Changes to a nanobody designed against XapR

The binder covered a largely helical surface of XapR, a bacterial DNA-binding transcriptional activator. This surface comprised the end of one helix, the loop and short strands that followed it, the side of a later helix, and a stretch near the amino terminus. All structures and binding outcomes described here were predicted by computer, and none came from an assay.

The target sequence was: MERVHRIDLKLLRYFLAVAEELHFGRAAARLNMSQPPLSIHVKELENQLGTPLFVRHSRSVALTHAGKILMEESRRLLFSANQAFAARGTDRTR

The starting nanobody, the first parent, was: QVQLVESGGGLVQAGGSLRLSCTASGYTFNIFVMAWYRQAPGKERELVAAIFSGGLTLYADSVKGRFTISRDNTKNTVSLQMDSLKPEDTAVYYCNALPPGSTGPEGDEFWGQGTQVTVSS

Backbone model:
Amino acid sequence: MERVHRIDLKLLRYFLAVAEELHFGRAAARLNMSQPPLSIHVKELENQLGTPLFVRHSRSVALTHAGKILMEESRRLLFSANQAFAARGTDRTR
Amino acid sequence: QVQLVESGGGLVQAGGSLRLSCTASGYTFNIFVMAWYRQAPGKERELVAAIFSGGLTLYADSVKGRFTISRDNTKNTVSLQMDSLKPEDTAVYYCNALPPGSTGPEGDEFWGQGTQVTVSS
């Protein structure tokens, strides 16, 4: 029942970067990291969800149908998390 | 081949509840992403809710807080509990099973025949 809020928001950030770039190298650059750890984190998310989120062809990356579903929700979850984080940061003196 | 059979549709008054069920026959139900879609006349089919094999649930904004998707892998069943129904929820509801790696609605996904839900005011 509580599995949904156990997903690490960092993994969703990594996933969303790849989903928007459709390229692991550009996503890694956007995140200021190297590609190998990014690929590992995306695979970790796929393992937690039990399904691939990307399909690789020889020179391209595409979302699976499950990946398209998750992309929309990732934007909403990360937006909500950023607002909660910002509120906590401004509330630290209270 | 996987076959999906929906049940639980019908006519209900606004504010009422329905529970849709979808039972899969065939192999490997536990590795599929399961989803409910709906299509109202003259509108595009839209995602209502999805449940991943790892347990993550996702909902369209229009149904959050009112609908609950769940799955029982021992019975090969995905369910959609629909509470606080509105006339705007009137549509044909389709069960959808996504094998790992599927990229679209082509023949590597499975769909039920649909069940009508009608919400009267």

Residues are numbered sequentially along each chain, not by an antibody scheme. Every change was made in the binder, and each mutant was compared with its parent, the best design up to that point.

The first mutant had alanine in place of Gly54 and tyrosine in place of Leu56, both in CDR2, and predicted binding was essentially unchanged. Ala54 kept the backbone hydrogen bond with target Leu49 and added packing against it, while Tyr56 lay against target Ile7 and Leu49 as leucine had. The pair preserved the existing contacts but was not carried forward.

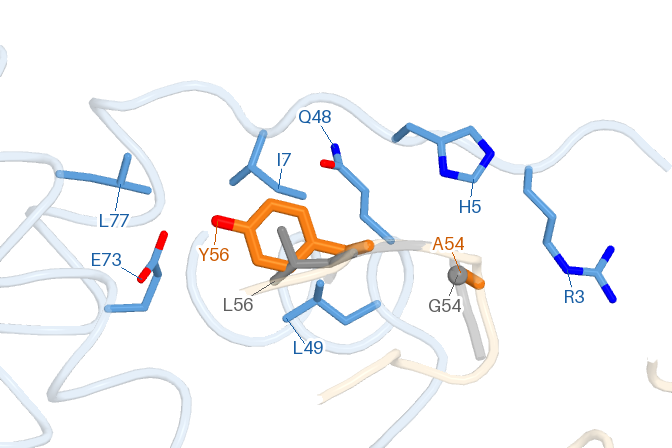
Ala54 and Tyr56 near target Ile7, Gln48 and Leu49, with old side chains gray, new ones orange and target residues blue. In every panel, a dashed line is a polar contact in that particular model; only those that persist from model to model count as bonds in the text.

Glycine in place of Ser102, in CDR3, was predicted to weaken binding greatly. Serine had formed a backbone-to-backbone hydrogen bond with target His65, and the mutant had no reliable placement on the target. Glycine can make the same bond, so its extra flexibility may have unsettled the loop.

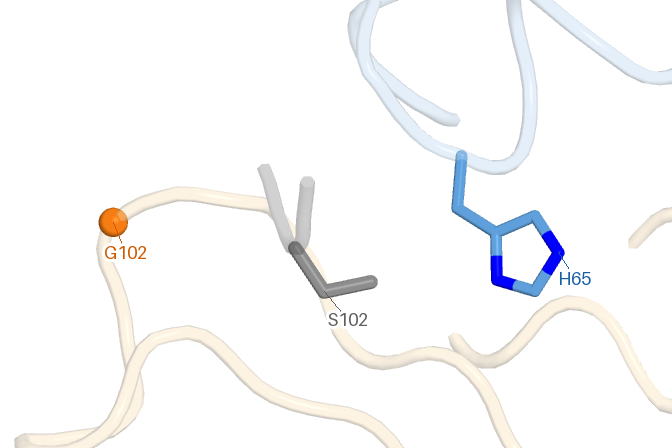
Gly102 near target His65, overlaid on the parent's pose.

With glycine in place of Ser53 and threonine in place of Gly55, predicted affinity was far lower. Ser53 had hydrogen-bonded to the backbone of target Leu49 and Gly50, whereas Gly55 had no consistent contact. No convincing complex emerged, and either change could have altered the shape of the CDR2 turn.

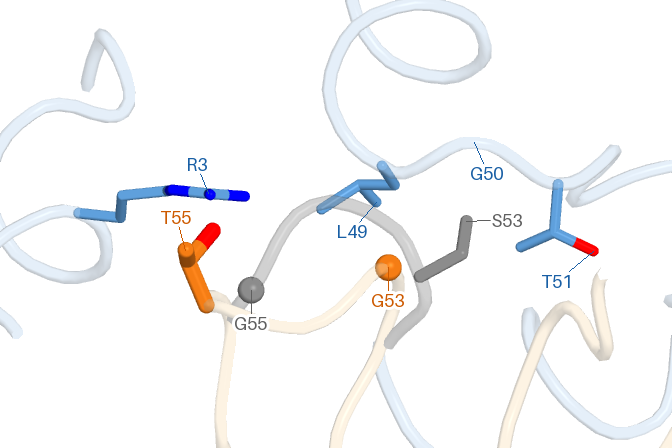
Gly53 and Thr55 near target Leu49, Gly50 and Thr51, overlaid on the parent's pose.

Tryptophan in place of Phe52, together with aspartate in place of Thr103, gave a much poorer predicted binder with no dependable pose. Phe52 in CDR2 had rested on target Leu49, Thr51 and Ile69. Thr103 in CDR3 had packed against target Val55, its backbone hydrogen-bonding to target Lys68. A larger ring or a charge beside valine might each have fitted badly.

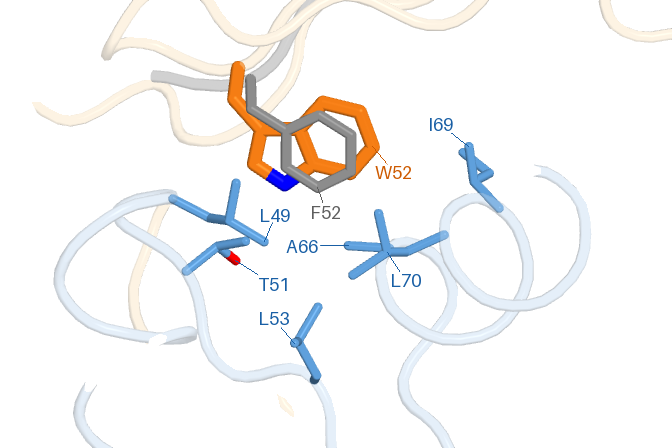
Trp52 near target Leu49, Thr51 and Ile69, overlaid on the parent's pose.

Valine in place of Leu56 and tyrosine in place of Thr103 were predicted to be highly damaging together. The binder's position became uncertain. Valine may have been too short to reach target Ile7 and Leu49, or tyrosine too bulky beside target Val55, but the pair could not distinguish these explanations.

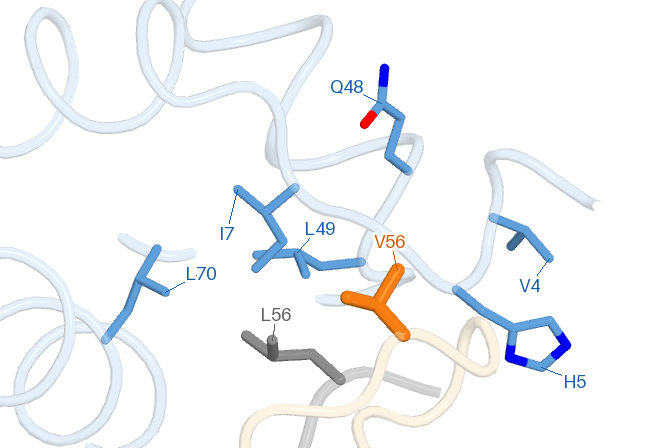
Val56 near target Val4, Ile7 and Leu49.

The next mutant carried glycine in place of Pro100 and asparagine in place of Thr103, and predicted binding was far weaker. Pro100 had sat against target Pro52, and no trustworthy pose remained. Both changes removed nonpolar surface from CDR3, and losing proline probably also loosened the loop.

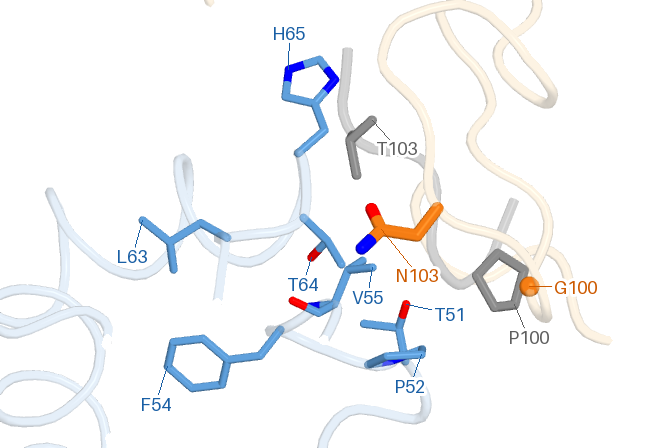
Gly100 and Asn103 near target Pro52, Val55 and His65, overlaid on the parent's pose.

Arginine in place of Leu98, in CDR3, made predicted affinity much lower. Leucine had packed against target His65, whereas the mutant could not be placed with confidence. A long, charged side chain was probably a poor substitute for a compact nonpolar one against that ring.

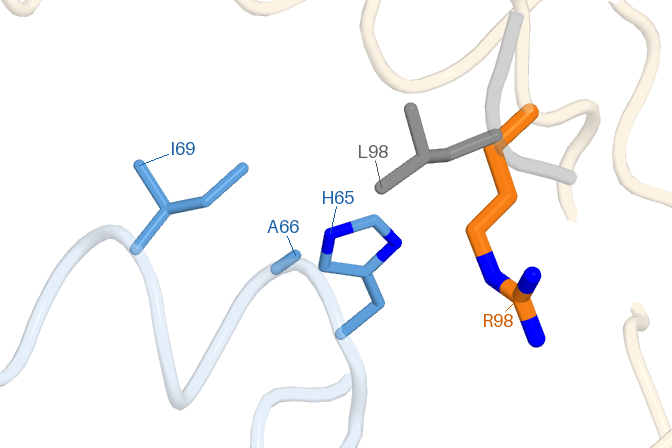
Arg98 near target His65, Ala66 and Ile69, overlaid on the parent's pose.

Serine in place of Phe29, in CDR1, also produced a far poorer predicted binder, with an uncertain pose. Phe29 had no persistent target contact, so the interface did not explain this. A phenylalanine here often packs into the nanobody itself and may have supported the binding loops.

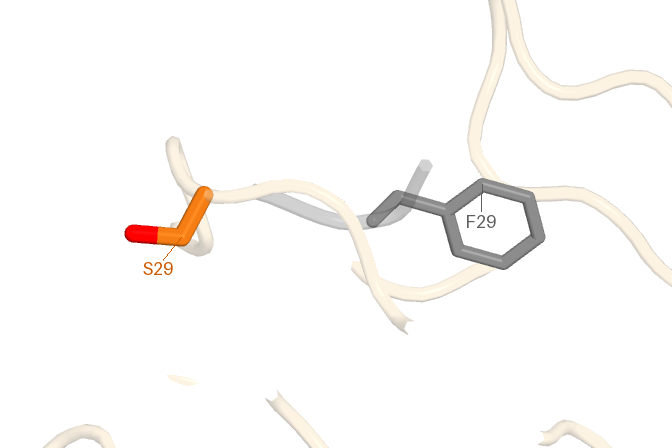
Ser29 overlaid on the parent's pose, with no target residue close enough to draw.

Serine in place of Thr103, alone, was predicted to weaken binding sharply. The complex lost its well-defined arrangement, although serine lacks only a methyl group. That methyl may have helped packing against target Val55 or steadied the backbone facing target Lys68. The three earlier pairs that replaced Thr103 could therefore have suffered from that change alone.

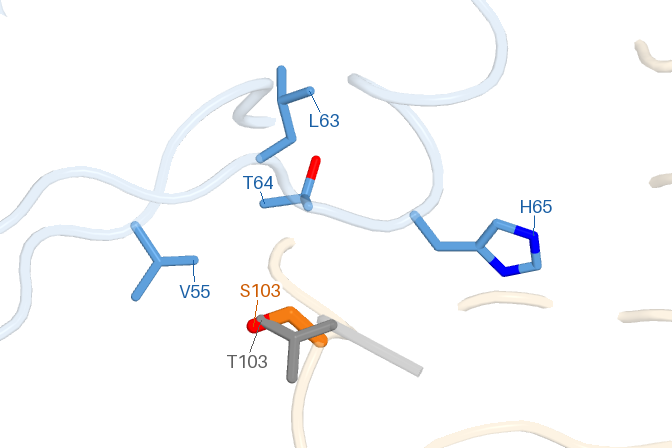
Ser103 near target Val55, Leu63, Thr64 and His65.

With asparagine in place of Leu58, in CDR2, predicted binding was much weaker. Leucine had packed against target Glu73, and the mutant found no reliable pose. Glutamate has a nonpolar stem beneath its charged tip, which leucine probably covered better than a small polar amide could.

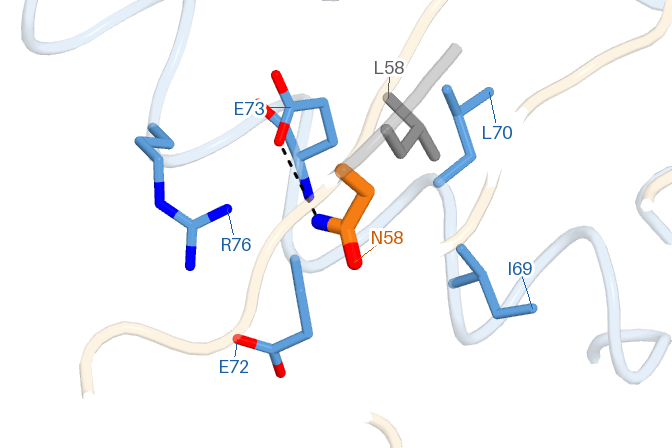
Asn58 near target Ile69, Leu70 and Glu73.

Leucine in place of Gly104 and arginine in place of Glu109, both in CDR3, were predicted to be severely damaging. Gly104 had only grazed target His65, while Glu109 had packed against it and hydrogen-bonded to it. The mutant's placement was unresolved, perhaps because of the reversed charge, the added bulk, or both.

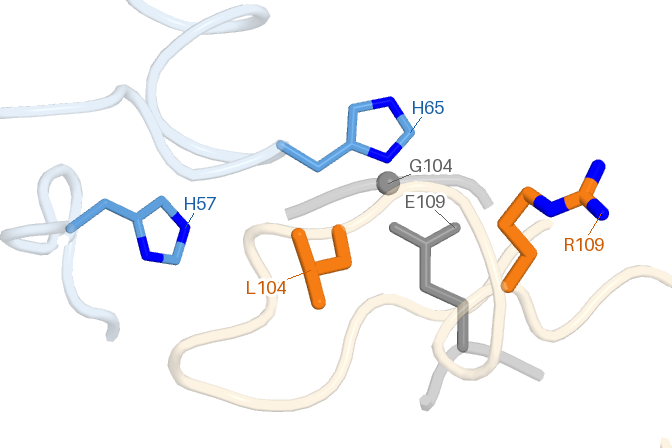
Leu104 and Arg109 near target His57 and His65.

For histidine in place of Leu58, predicted affinity was far lower. Again no credible pose replaced the one in which leucine lay against target Glu73. Together with asparagine, this suggested that the position needed aliphatic packing more than a polar partner for the glutamate.

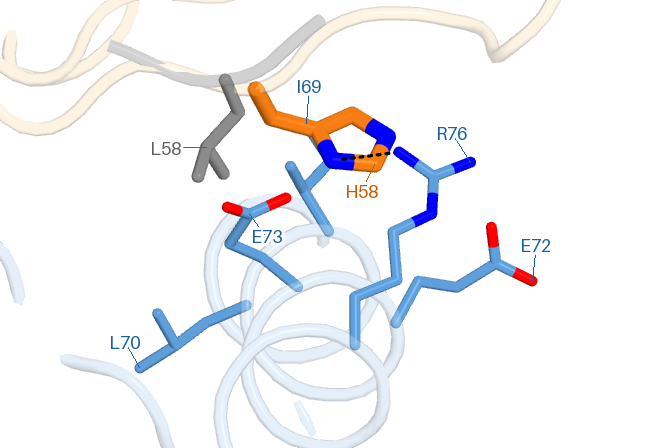
His58 near target Ile69, Glu73 and Arg76.

Arginine in place of Gly54 was predicted to strengthen binding greatly. Glycine had offered only a backbone hydrogen bond with target Leu49. Arginine instead packed along target Leu49 and Gly50 and hydrogen-bonded to the backbone of target Asn47. These residues lie where a helix ends, and the exposed carbonyl oxygens at such ends tend to suit a positive side chain. This mutant became the parent.

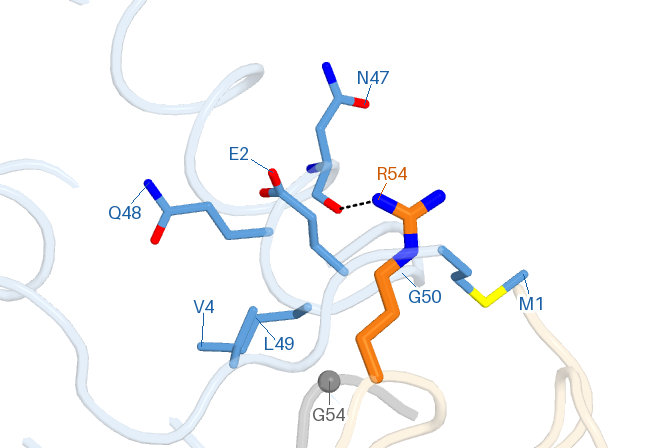
Arg54 near target Asn47, Gln48, Leu49 and Gly50.

Arginine in place of Tyr59, in CDR2, with glutamine in place of Leu98, made a much poorer predicted binder. Tyr59 had brushed target Glu73 and Arg76, and Arg59 brushed only Glu73. Gln98 still packed against target His65 and gained a hydrogen bond to the backbone of target Ala66. These contacts did not account for the loss, though the cost of burying a polar group at 98 would fit the earlier arginine result.

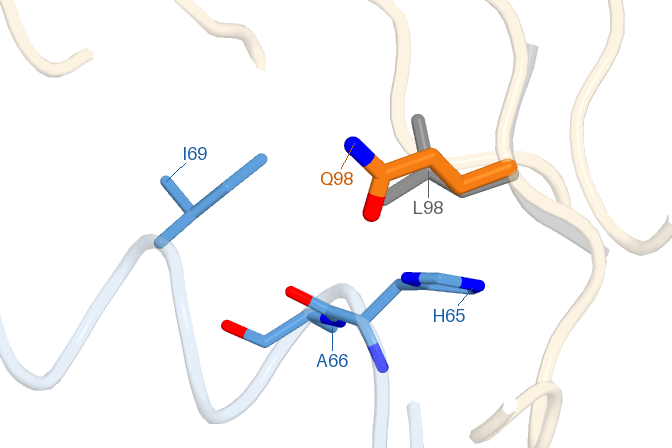
Gln98 near target His65, Ala66 and Ile69.

Glutamate in place of Arg54 left predicted binding far weaker. The binder adopted a different pose, with Glu54 close to the like-charged target Glu73, rather than at the helix end where arginine had been. Glutamate could not donate arginine's hydrogen bond, and the result supported a preference for positive charge here.

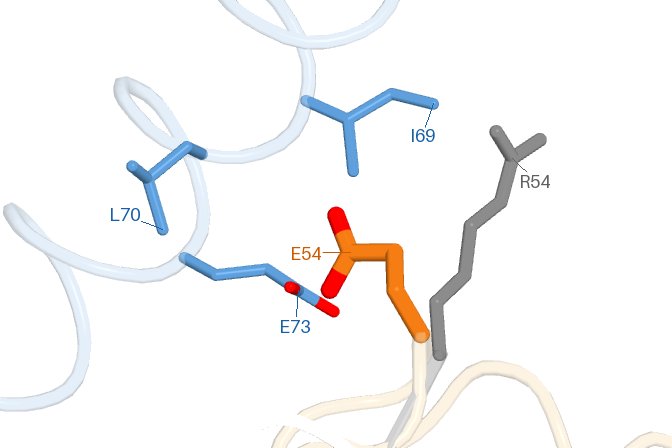
Glu54 near target Ile69, Leu70 and Glu73, with the parent overlaid on the mutant's pose.

Phenylalanine in place of Val33, in CDR1, was predicted to be very damaging. Valine had packed against target Thr51, and the mutant had no clear binding position. The space there was probably too tight for an aromatic ring.

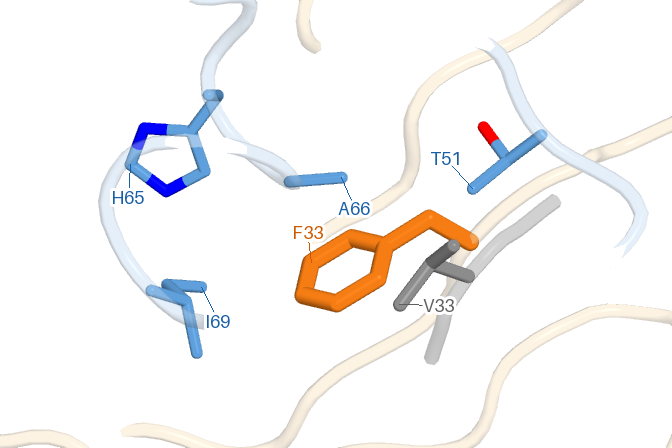
Phe33 near target Thr51, His65, Ala66 and Ile69.

Proline in place of Ser53 and tyrosine in place of Pro105 gave a better predicted binder. Pro53 traded serine's hydrogen bonds for packing against target Gly50 and Thr51. Tyr105 in CDR3 made no steady contact, where proline had grazed target His65. Nearby, Arg54 lost its bond to target Asn47 but gained packing on target Gln48 and a backbone hydrogen bond with target Leu49, and Leu56 reached target Val4. CDR2 may have settled more snugly, although neither change was tested alone. Both were kept.

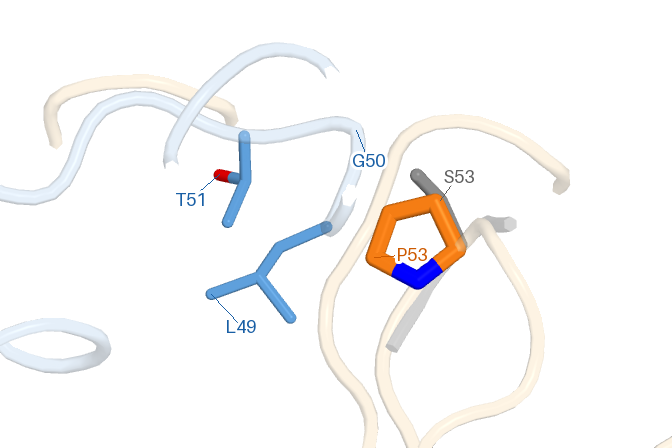
Pro53 near target Leu49, Gly50 and Thr51.

The best design thus carried Pro53, Arg54 and Tyr105. It had a confidently modelled interface and much higher predicted affinity than the start.

Its sequence was: QVQLVESGGGLVQAGGSLRLSCTASGYTFNIFVMAWYRQAPGKERELVAAIFPRGLTLYADSVKGRFTISRDNTKNTVSLQMDSLKPEDTAVYYCNALPPGSTGYEGDEFWGQGTQVTVSS

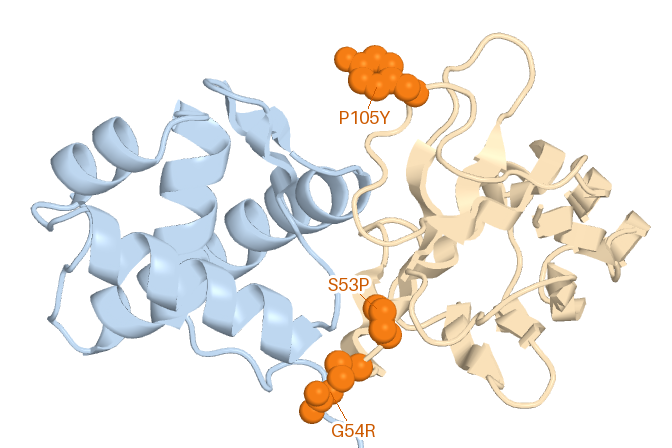
The whole final complex, with the target pale blue, the binder pale orange and the changed side chains as orange spheres.

Overall, the predictions favored close packing by CDR2 around target Gln48 to Thr51. Binder position 54 was best with arginine, although its bond to target Asn47 proved dispensable. The best design surrounded it with Pro53, Phe52 and Leu56, with a small valine at 33 against target Thr51. Along the later helix, leucine was favored at binder position 58, against target Leu70 and Glu73, while framework Asp61 and Lys64 formed untested salt bridges with target Arg76 and Glu73.

The other center was target His65, held by binder Leu98, the Ser102 backbone, and hydrogen bonds from Tyr37 and Glu109, with binder Pro100 nearby on target Pro52. The predictions favored keeping the binder's Ser102, Thr103 and even the noncontacting Phe29. They disfavored an acid at 54, a bulky ring at 33, polar or charged side chains at 58 and 98, and glycine substitutions that could loosen CDR3.